# Mutating a nanobody against an alphaproteobacterial serine protease

The target was a serine protease from Alphaproteobacteria: MRWLFVLCAVLWASQTAAQGQFTSIWEPVCTLGHDTAAGCDDIRAREILDASTEPWRAIGRVNFASRSQRSHCTGVLVAEHLVLTAAHCLFNTARQRWIPPGSIRFASGYQRGEAIAVSSVTAYRLDAEQGVGGRFNNRADLDWAVLELDQPIGVQLGFFSIFQTAERVGSVVGYPGLRPHVLSQTGSCAPNPSGDGLFHGICPVMMGDSGAPFLVQTDAGLAVAGILSRIAPTPDGIDALFLSIQEFDLGRR

The starting nanobody, numbered sequentially rather than by an antibody scheme, was: ELQLVESGGGLVQAGGSLTVSCAASGRTDFIDAMGWSRQAPGKERELVAVILFYGKPYYADTVKGRFTISRDNAKNTLYLQMNSLKPEDTAMYYCAALRSGISADAYWGQGTQVTVSG

All structures and changes in binding were computed, and none was checked by experiment.

## CDR2 and its neighbours

For p.Lys56Leu, the predicted call was that binding went sharply down. Binder Lys56, in CDR2, had rested against target His200, and with leucine the nanobody could not be placed reliably. A shorter, uncharged side chain may have suited this polar spot poorly. The starting design remained the parent sequence.

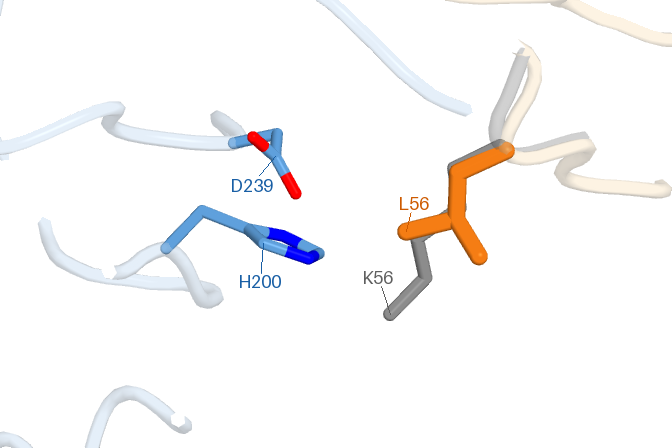
Binder p.Lys56Leu laid onto the parent pose near target His200 and Asp239, with the old side chain gray, the new one orange and target residues blue. The close-ups each come from a single predicted structure, whose polar contacts are dashed; a bond that most other predictions lack is treated as absent in the text.

In the mutant carrying p.Lys56Leu, p.Tyr59Met and p.Ser100Thr, predicted binding was greatly diminished. Binder Tyr59 had only grazed target Pro235 and Asp236, while Ser100, in CDR3, had skimmed target Thr93 and Asn138. No dependable complex emerged, but the Lys56 mutation alone could have accounted for that.

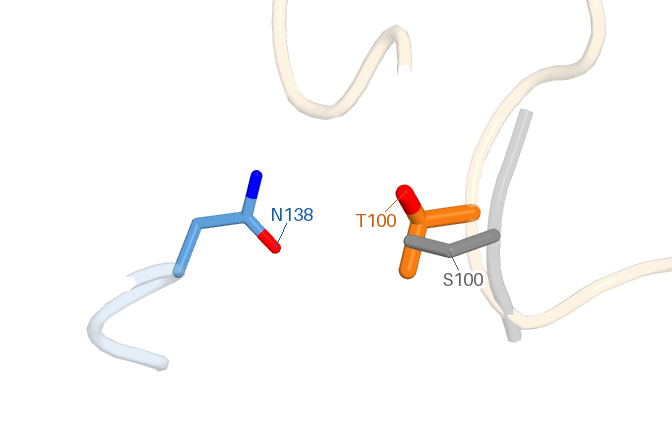
Binder p.Ser100Thr laid onto the parent pose beside target Asn138.

Introducing p.Tyr59Val, p.Leu98Val and p.Ser100Thr greatly lowered predicted affinity. Of these binder positions, only Leu98 in CDR3 had made substantial contact, against target Trp26 and Ala232. Valine may have been too short for that nonpolar surface, although the pose was uncertain and the mutations could not be separated.

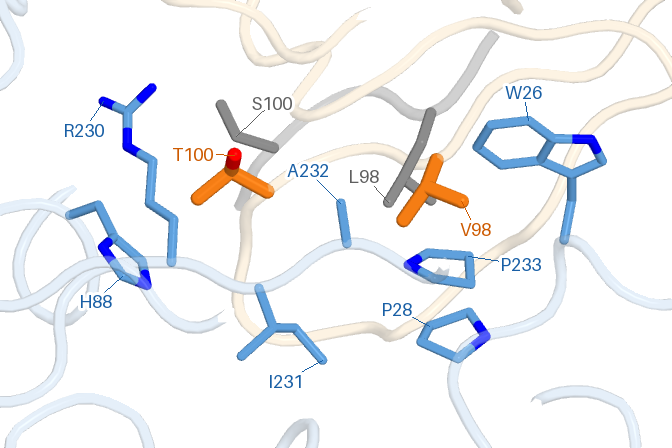
Binder p.Leu98Val and p.Ser100Thr with target Trp26, His88 and Ala232.

The modelled interaction of the p.Ala33Ser, p.Tyr54Leu and p.Tyr58Glu variant lost much strength against the parent sequence. Binder Ala33 had touched target Trp26, and both CDR2 tyrosines had hydrogen-bonded to target Asp239. No convincing pose was found, plausibly because both hydroxyls were gone and glutamate brought negative charge toward an aspartate.

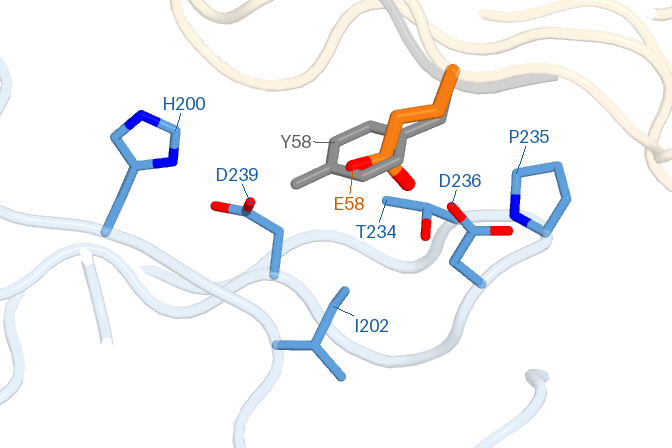
Binder p.Tyr58Glu laid onto the parent pose near target Ile202, Asp236 and Asp239.

The p.Leu52Met, p.Tyr58Asn and p.Ile102Asp variant was predicted to engage the target far less strongly than the parent sequence did. Binder Leu52 had lain against target Asp239, binder Tyr58 across target Ile202, Thr234 and Asp236, and binder Ile102 against target Ser71 and Cys73. Losing a ring or charging a nonpolar position could have hurt, but no reliable structure showed which.

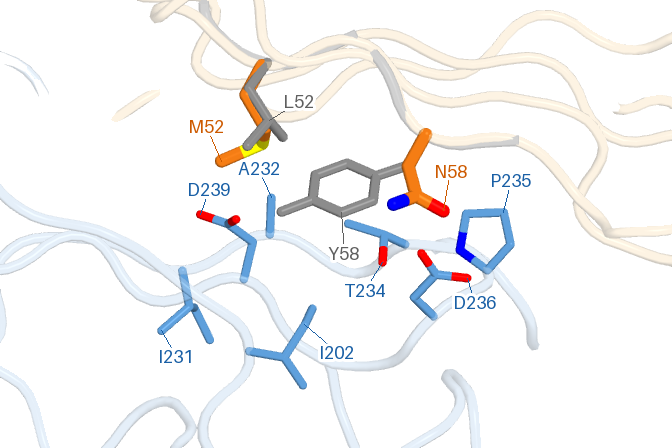
Binder p.Tyr58Asn and p.Leu52Met laid onto the parent pose near target Ile202, Ala232 and Asp239.

## Charge and shape across the loops

In the calculation, p.Asp32Arg appeared to compromise binding severely. Asp32, in CDR1, had formed a salt bridge with target Arg230. Reversing the charge presumably turned attraction into repulsion, and the variant found no settled position.

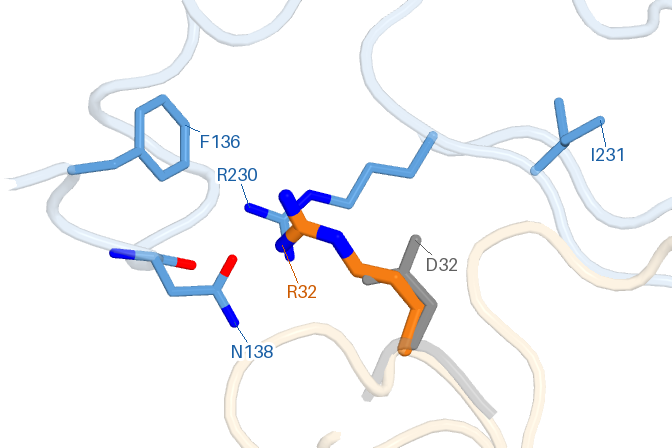
Binder p.Asp32Arg laid onto the parent pose near target Arg230.

For p.Tyr58Pro, the computed call was that binding fell steeply. Proline could supply neither the broad ring of binder Tyr58 nor its hydrogen bond to target Asp239, and it may also have distorted the backbone. The resulting complex was too uncertain to interpret.

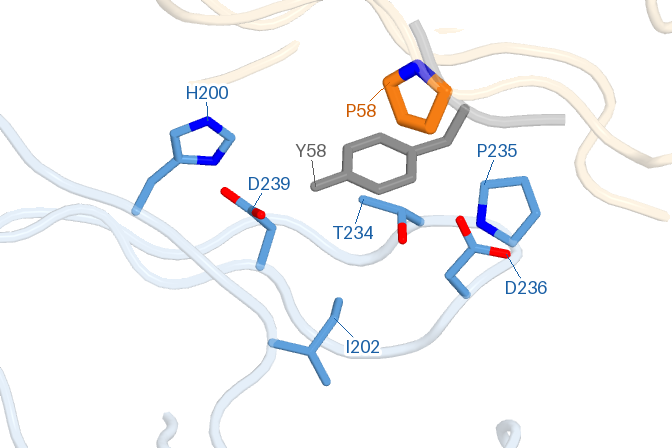
Binder p.Tyr58Pro with target Ile202, Thr234 and Asp239.

In the mutant carrying p.Leu98Ala, p.Ser100Gly and p.Gly101Ala, predicted binding was diminished. The nanobody adopted a different pose, in which these CDR3 residues merely brushed target Leu32, Arg70, His72 and Gly177. Trimming binder Leu98 may have removed an anchor on target Trp26 and Ala232.

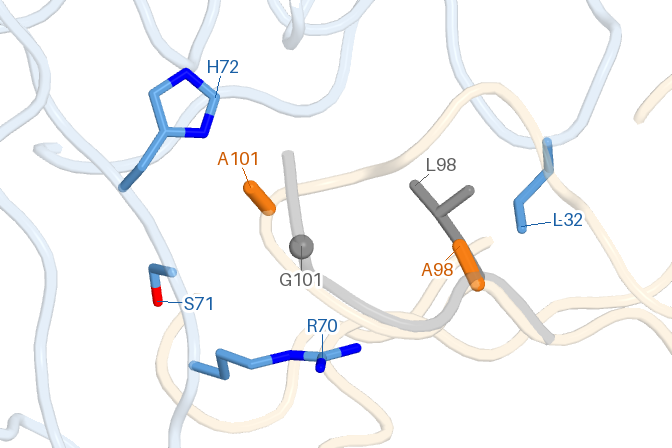
Binder p.Leu98Ala and p.Gly101Ala, with the parent laid onto the new pose, near target Leu32, Arg70 and His72.

Introducing p.Phe53Trp lowered expected affinity by a wide margin. Phe53, in CDR2, had fitted against target Ala140 and Leu241, whereas the variant gave no trustworthy pose. Since tryptophan is also aromatic, its extra bulk was a likely cause.

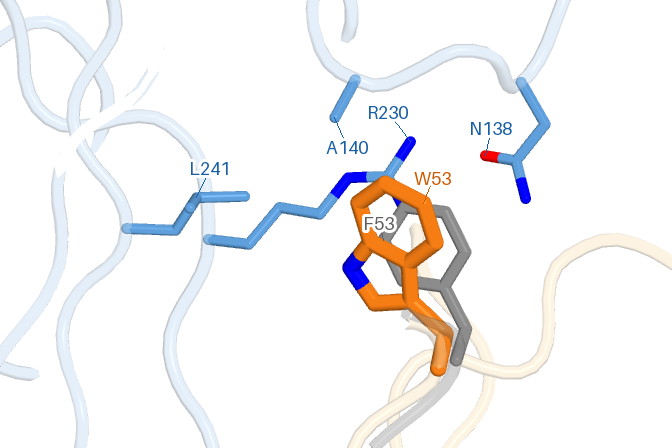
Binder p.Phe53Trp with target Ala140 and Leu241.

## CDR3 and the CDR2 tyrosines

The modelled interaction of the p.Gly101Pro variant gained strength over the parent sequence. Binder Gly101 had scarcely reached target His88 and Thr93, but proline sat against target His88 and Arg230. Nearby, binder Ser100 gained a hydrogen bond to target Asn138. Binder Ile102 left target Ser71, met target Phe136 and made a backbone hydrogen bond to target Thr93. Proline adds nonpolar surface and restricts the backbone, so it may have both filled a gap and organized the loop. This variant became the parent sequence.

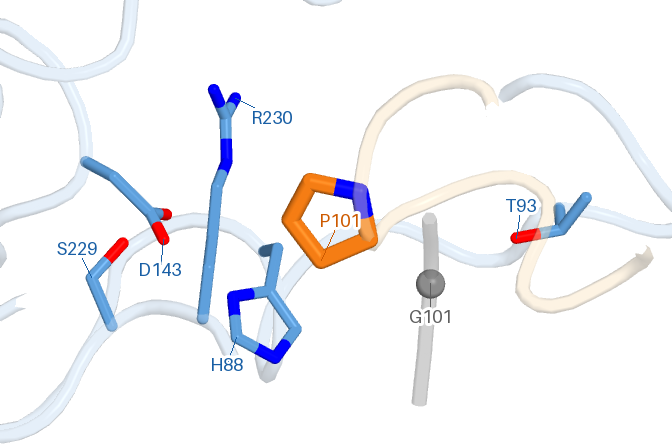
Binder p.Gly101Pro with target His88, Thr93 and Arg230.

The p.Gly35Ala, p.Tyr58Phe and p.Leu98Tyr variant was predicted to engage the target far less strongly than this new parent did. Phenylalanine lacked the hydroxyl that binder Tyr58 had offered target Asp239, and the other mutations added bulk near target Trp26. Either could have mattered, and no firm pose distinguished them.

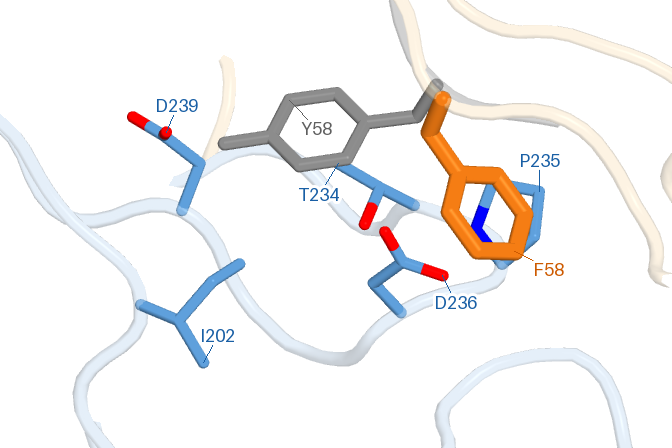
Binder p.Tyr58Phe laid onto the parent pose near target Ile202 and Asp239.

In the calculation, p.Leu52Met, p.Leu98Phe and p.Ile102Leu together appeared to boost binding. Binder Met52 kept the contact with target Asp239 and added target Ala232. Binder Phe98 lay on target Pro233 rather than Trp26 and Ala232. Binder Leu102 leaned on target His88 and Thr93, where isoleucine had covered target Phe91 and Phe136. As the pose shifted, target Trp26 exchanged binder Ala33 and Val50 for binder Leu2. All three side chains stayed nonpolar, suggesting a better fit of shape, though none could be credited alone. All were carried forward.

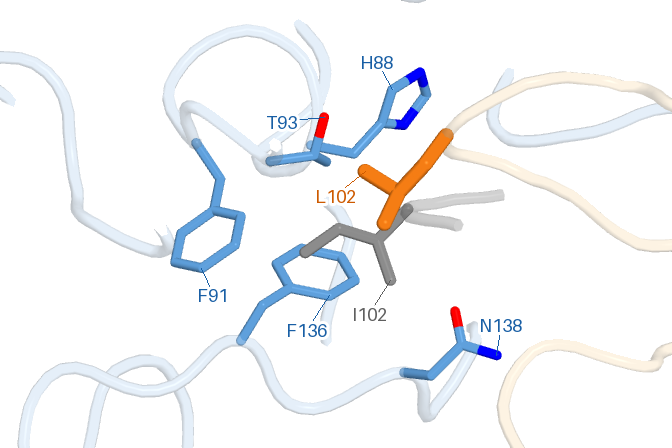
Binder p.Ile102Leu with target His88, Phe91, Thr93 and Phe136.

For p.Tyr54Thr, p.Ala97Phe and p.Phe98Leu, the predicted call was that binding went far down. Threonine was probably too short to replace binder Tyr54 against target His200, Leu241 and Asp239. The binder also gained bulk at position 97, near target Trp26, and lost the ring that had met target Pro233. Its placement remained unresolved.

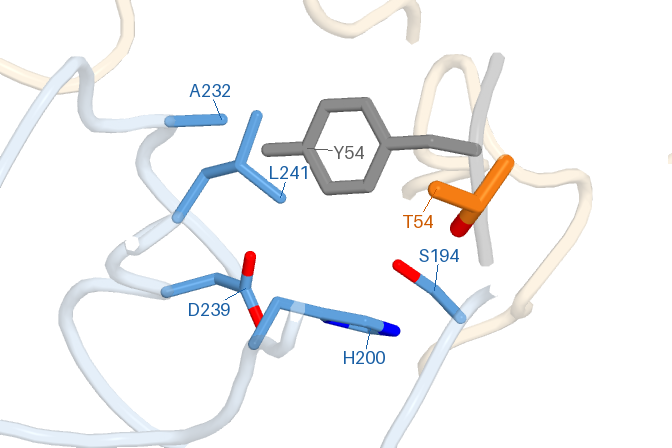
Binder p.Tyr54Thr laid onto the parent pose near target His200, Asp239 and Leu241.

## Around target Glu27 and Arg230

In the mutant carrying p.Pro57Thr, p.Ser103Met and p.Ala106Thr, predicted binding was enhanced. Binder Thr57 and Met103 made no lasting target contact, and binder Thr106 kept alanine's backbone hydrogen bond with target Glu27. Elsewhere, binder Leu102 gained contact with target Phe91, binder Asp61 moved away from the like-charged target Asp236, and binder Ser100 left target Arg230. The mutated residues' own contacts did not explain the gain. All three mutations joined the parent sequence.

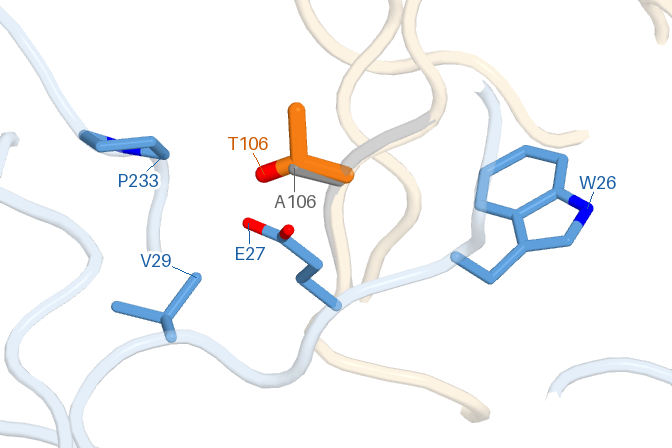
Binder p.Ala106Thr with target Trp26 and Glu27.

Introducing p.Phe98Ala, p.Arg99Glu and p.Pro101Ala drastically lowered predicted affinity. Binder position 98 lost target Pro233, and position 99 lost target Trp26. Binder Ala101 only grazed target His88, whereas proline had pressed against target His88, Phe136 and Arg230. The pose shifted and other CDR3 contacts disappeared, suggesting that these side chains together had supported the loop.

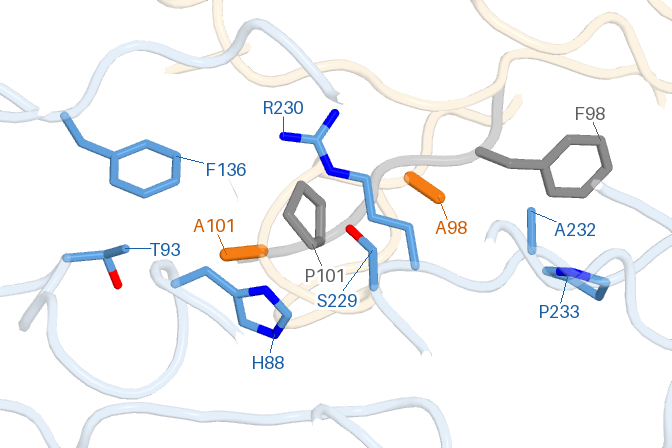
Binder p.Pro101Ala and p.Phe98Ala with target His88, Phe136, Arg230 and Pro233.

The modelled interaction of the p.Asp32Leu variant lost strength against the parent sequence. In a shifted pose, binder Leu32 touched target Arg230 and Ala232, but the salt bridge was gone and binder Ala104 had left target Met207. Nonpolar contact apparently could not replace the charge pair.

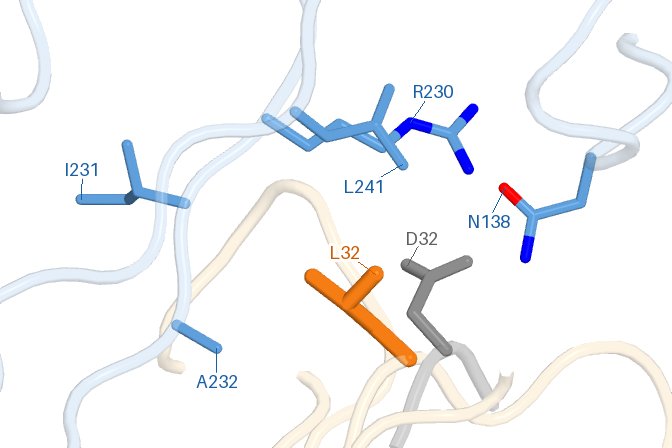
Binder p.Asp32Leu with target Arg230 and Ala232.

## The interface as a whole

The best design carried p.Leu52Met, p.Pro57Thr, p.Leu98Phe, p.Gly101Pro, p.Ile102Leu, p.Ser103Met and p.Ala106Thr. It was predicted to bind far better than the start, with a confidently modelled interface.

Its sequence was: ELQLVESGGGLVQAGGSLTVSCAASGRTDFIDAMGWSRQAPGKERELVAVIMFYGKTYYADTVKGRFTISRDNAKNTLYLQMNSLKPEDTAMYYCAAFRSPLMADTYWGQGTQVTVSG

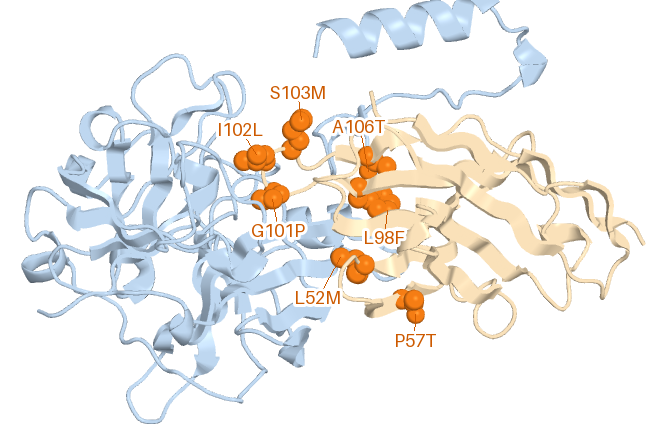
The whole complex, with the target pale blue, the binder pale orange and side chains differing from the start as orange spheres.

The predictions favored a binder with Asp32 opposite target Arg230, Phe53 against target Leu241, lysine retained at 56, and tyrosines at 54 and 58 hydrogen-bonding to target Asp239. In CDR3, they favored Pro101 against target His88 and Arg230, the only gain traced to one mutation. Binder Met52, Phe98 and Leu102 were favored as a nonpolar set, and Thr57, Met103 and Thr106 as a group with no clear mechanism.

They argued against arginine or leucine at binder position 32, tryptophan at 53, leucine at 56 and proline at 58. Shrinking binder positions 54 or 98 also looked best avoided, although that evidence came only from combined mutations.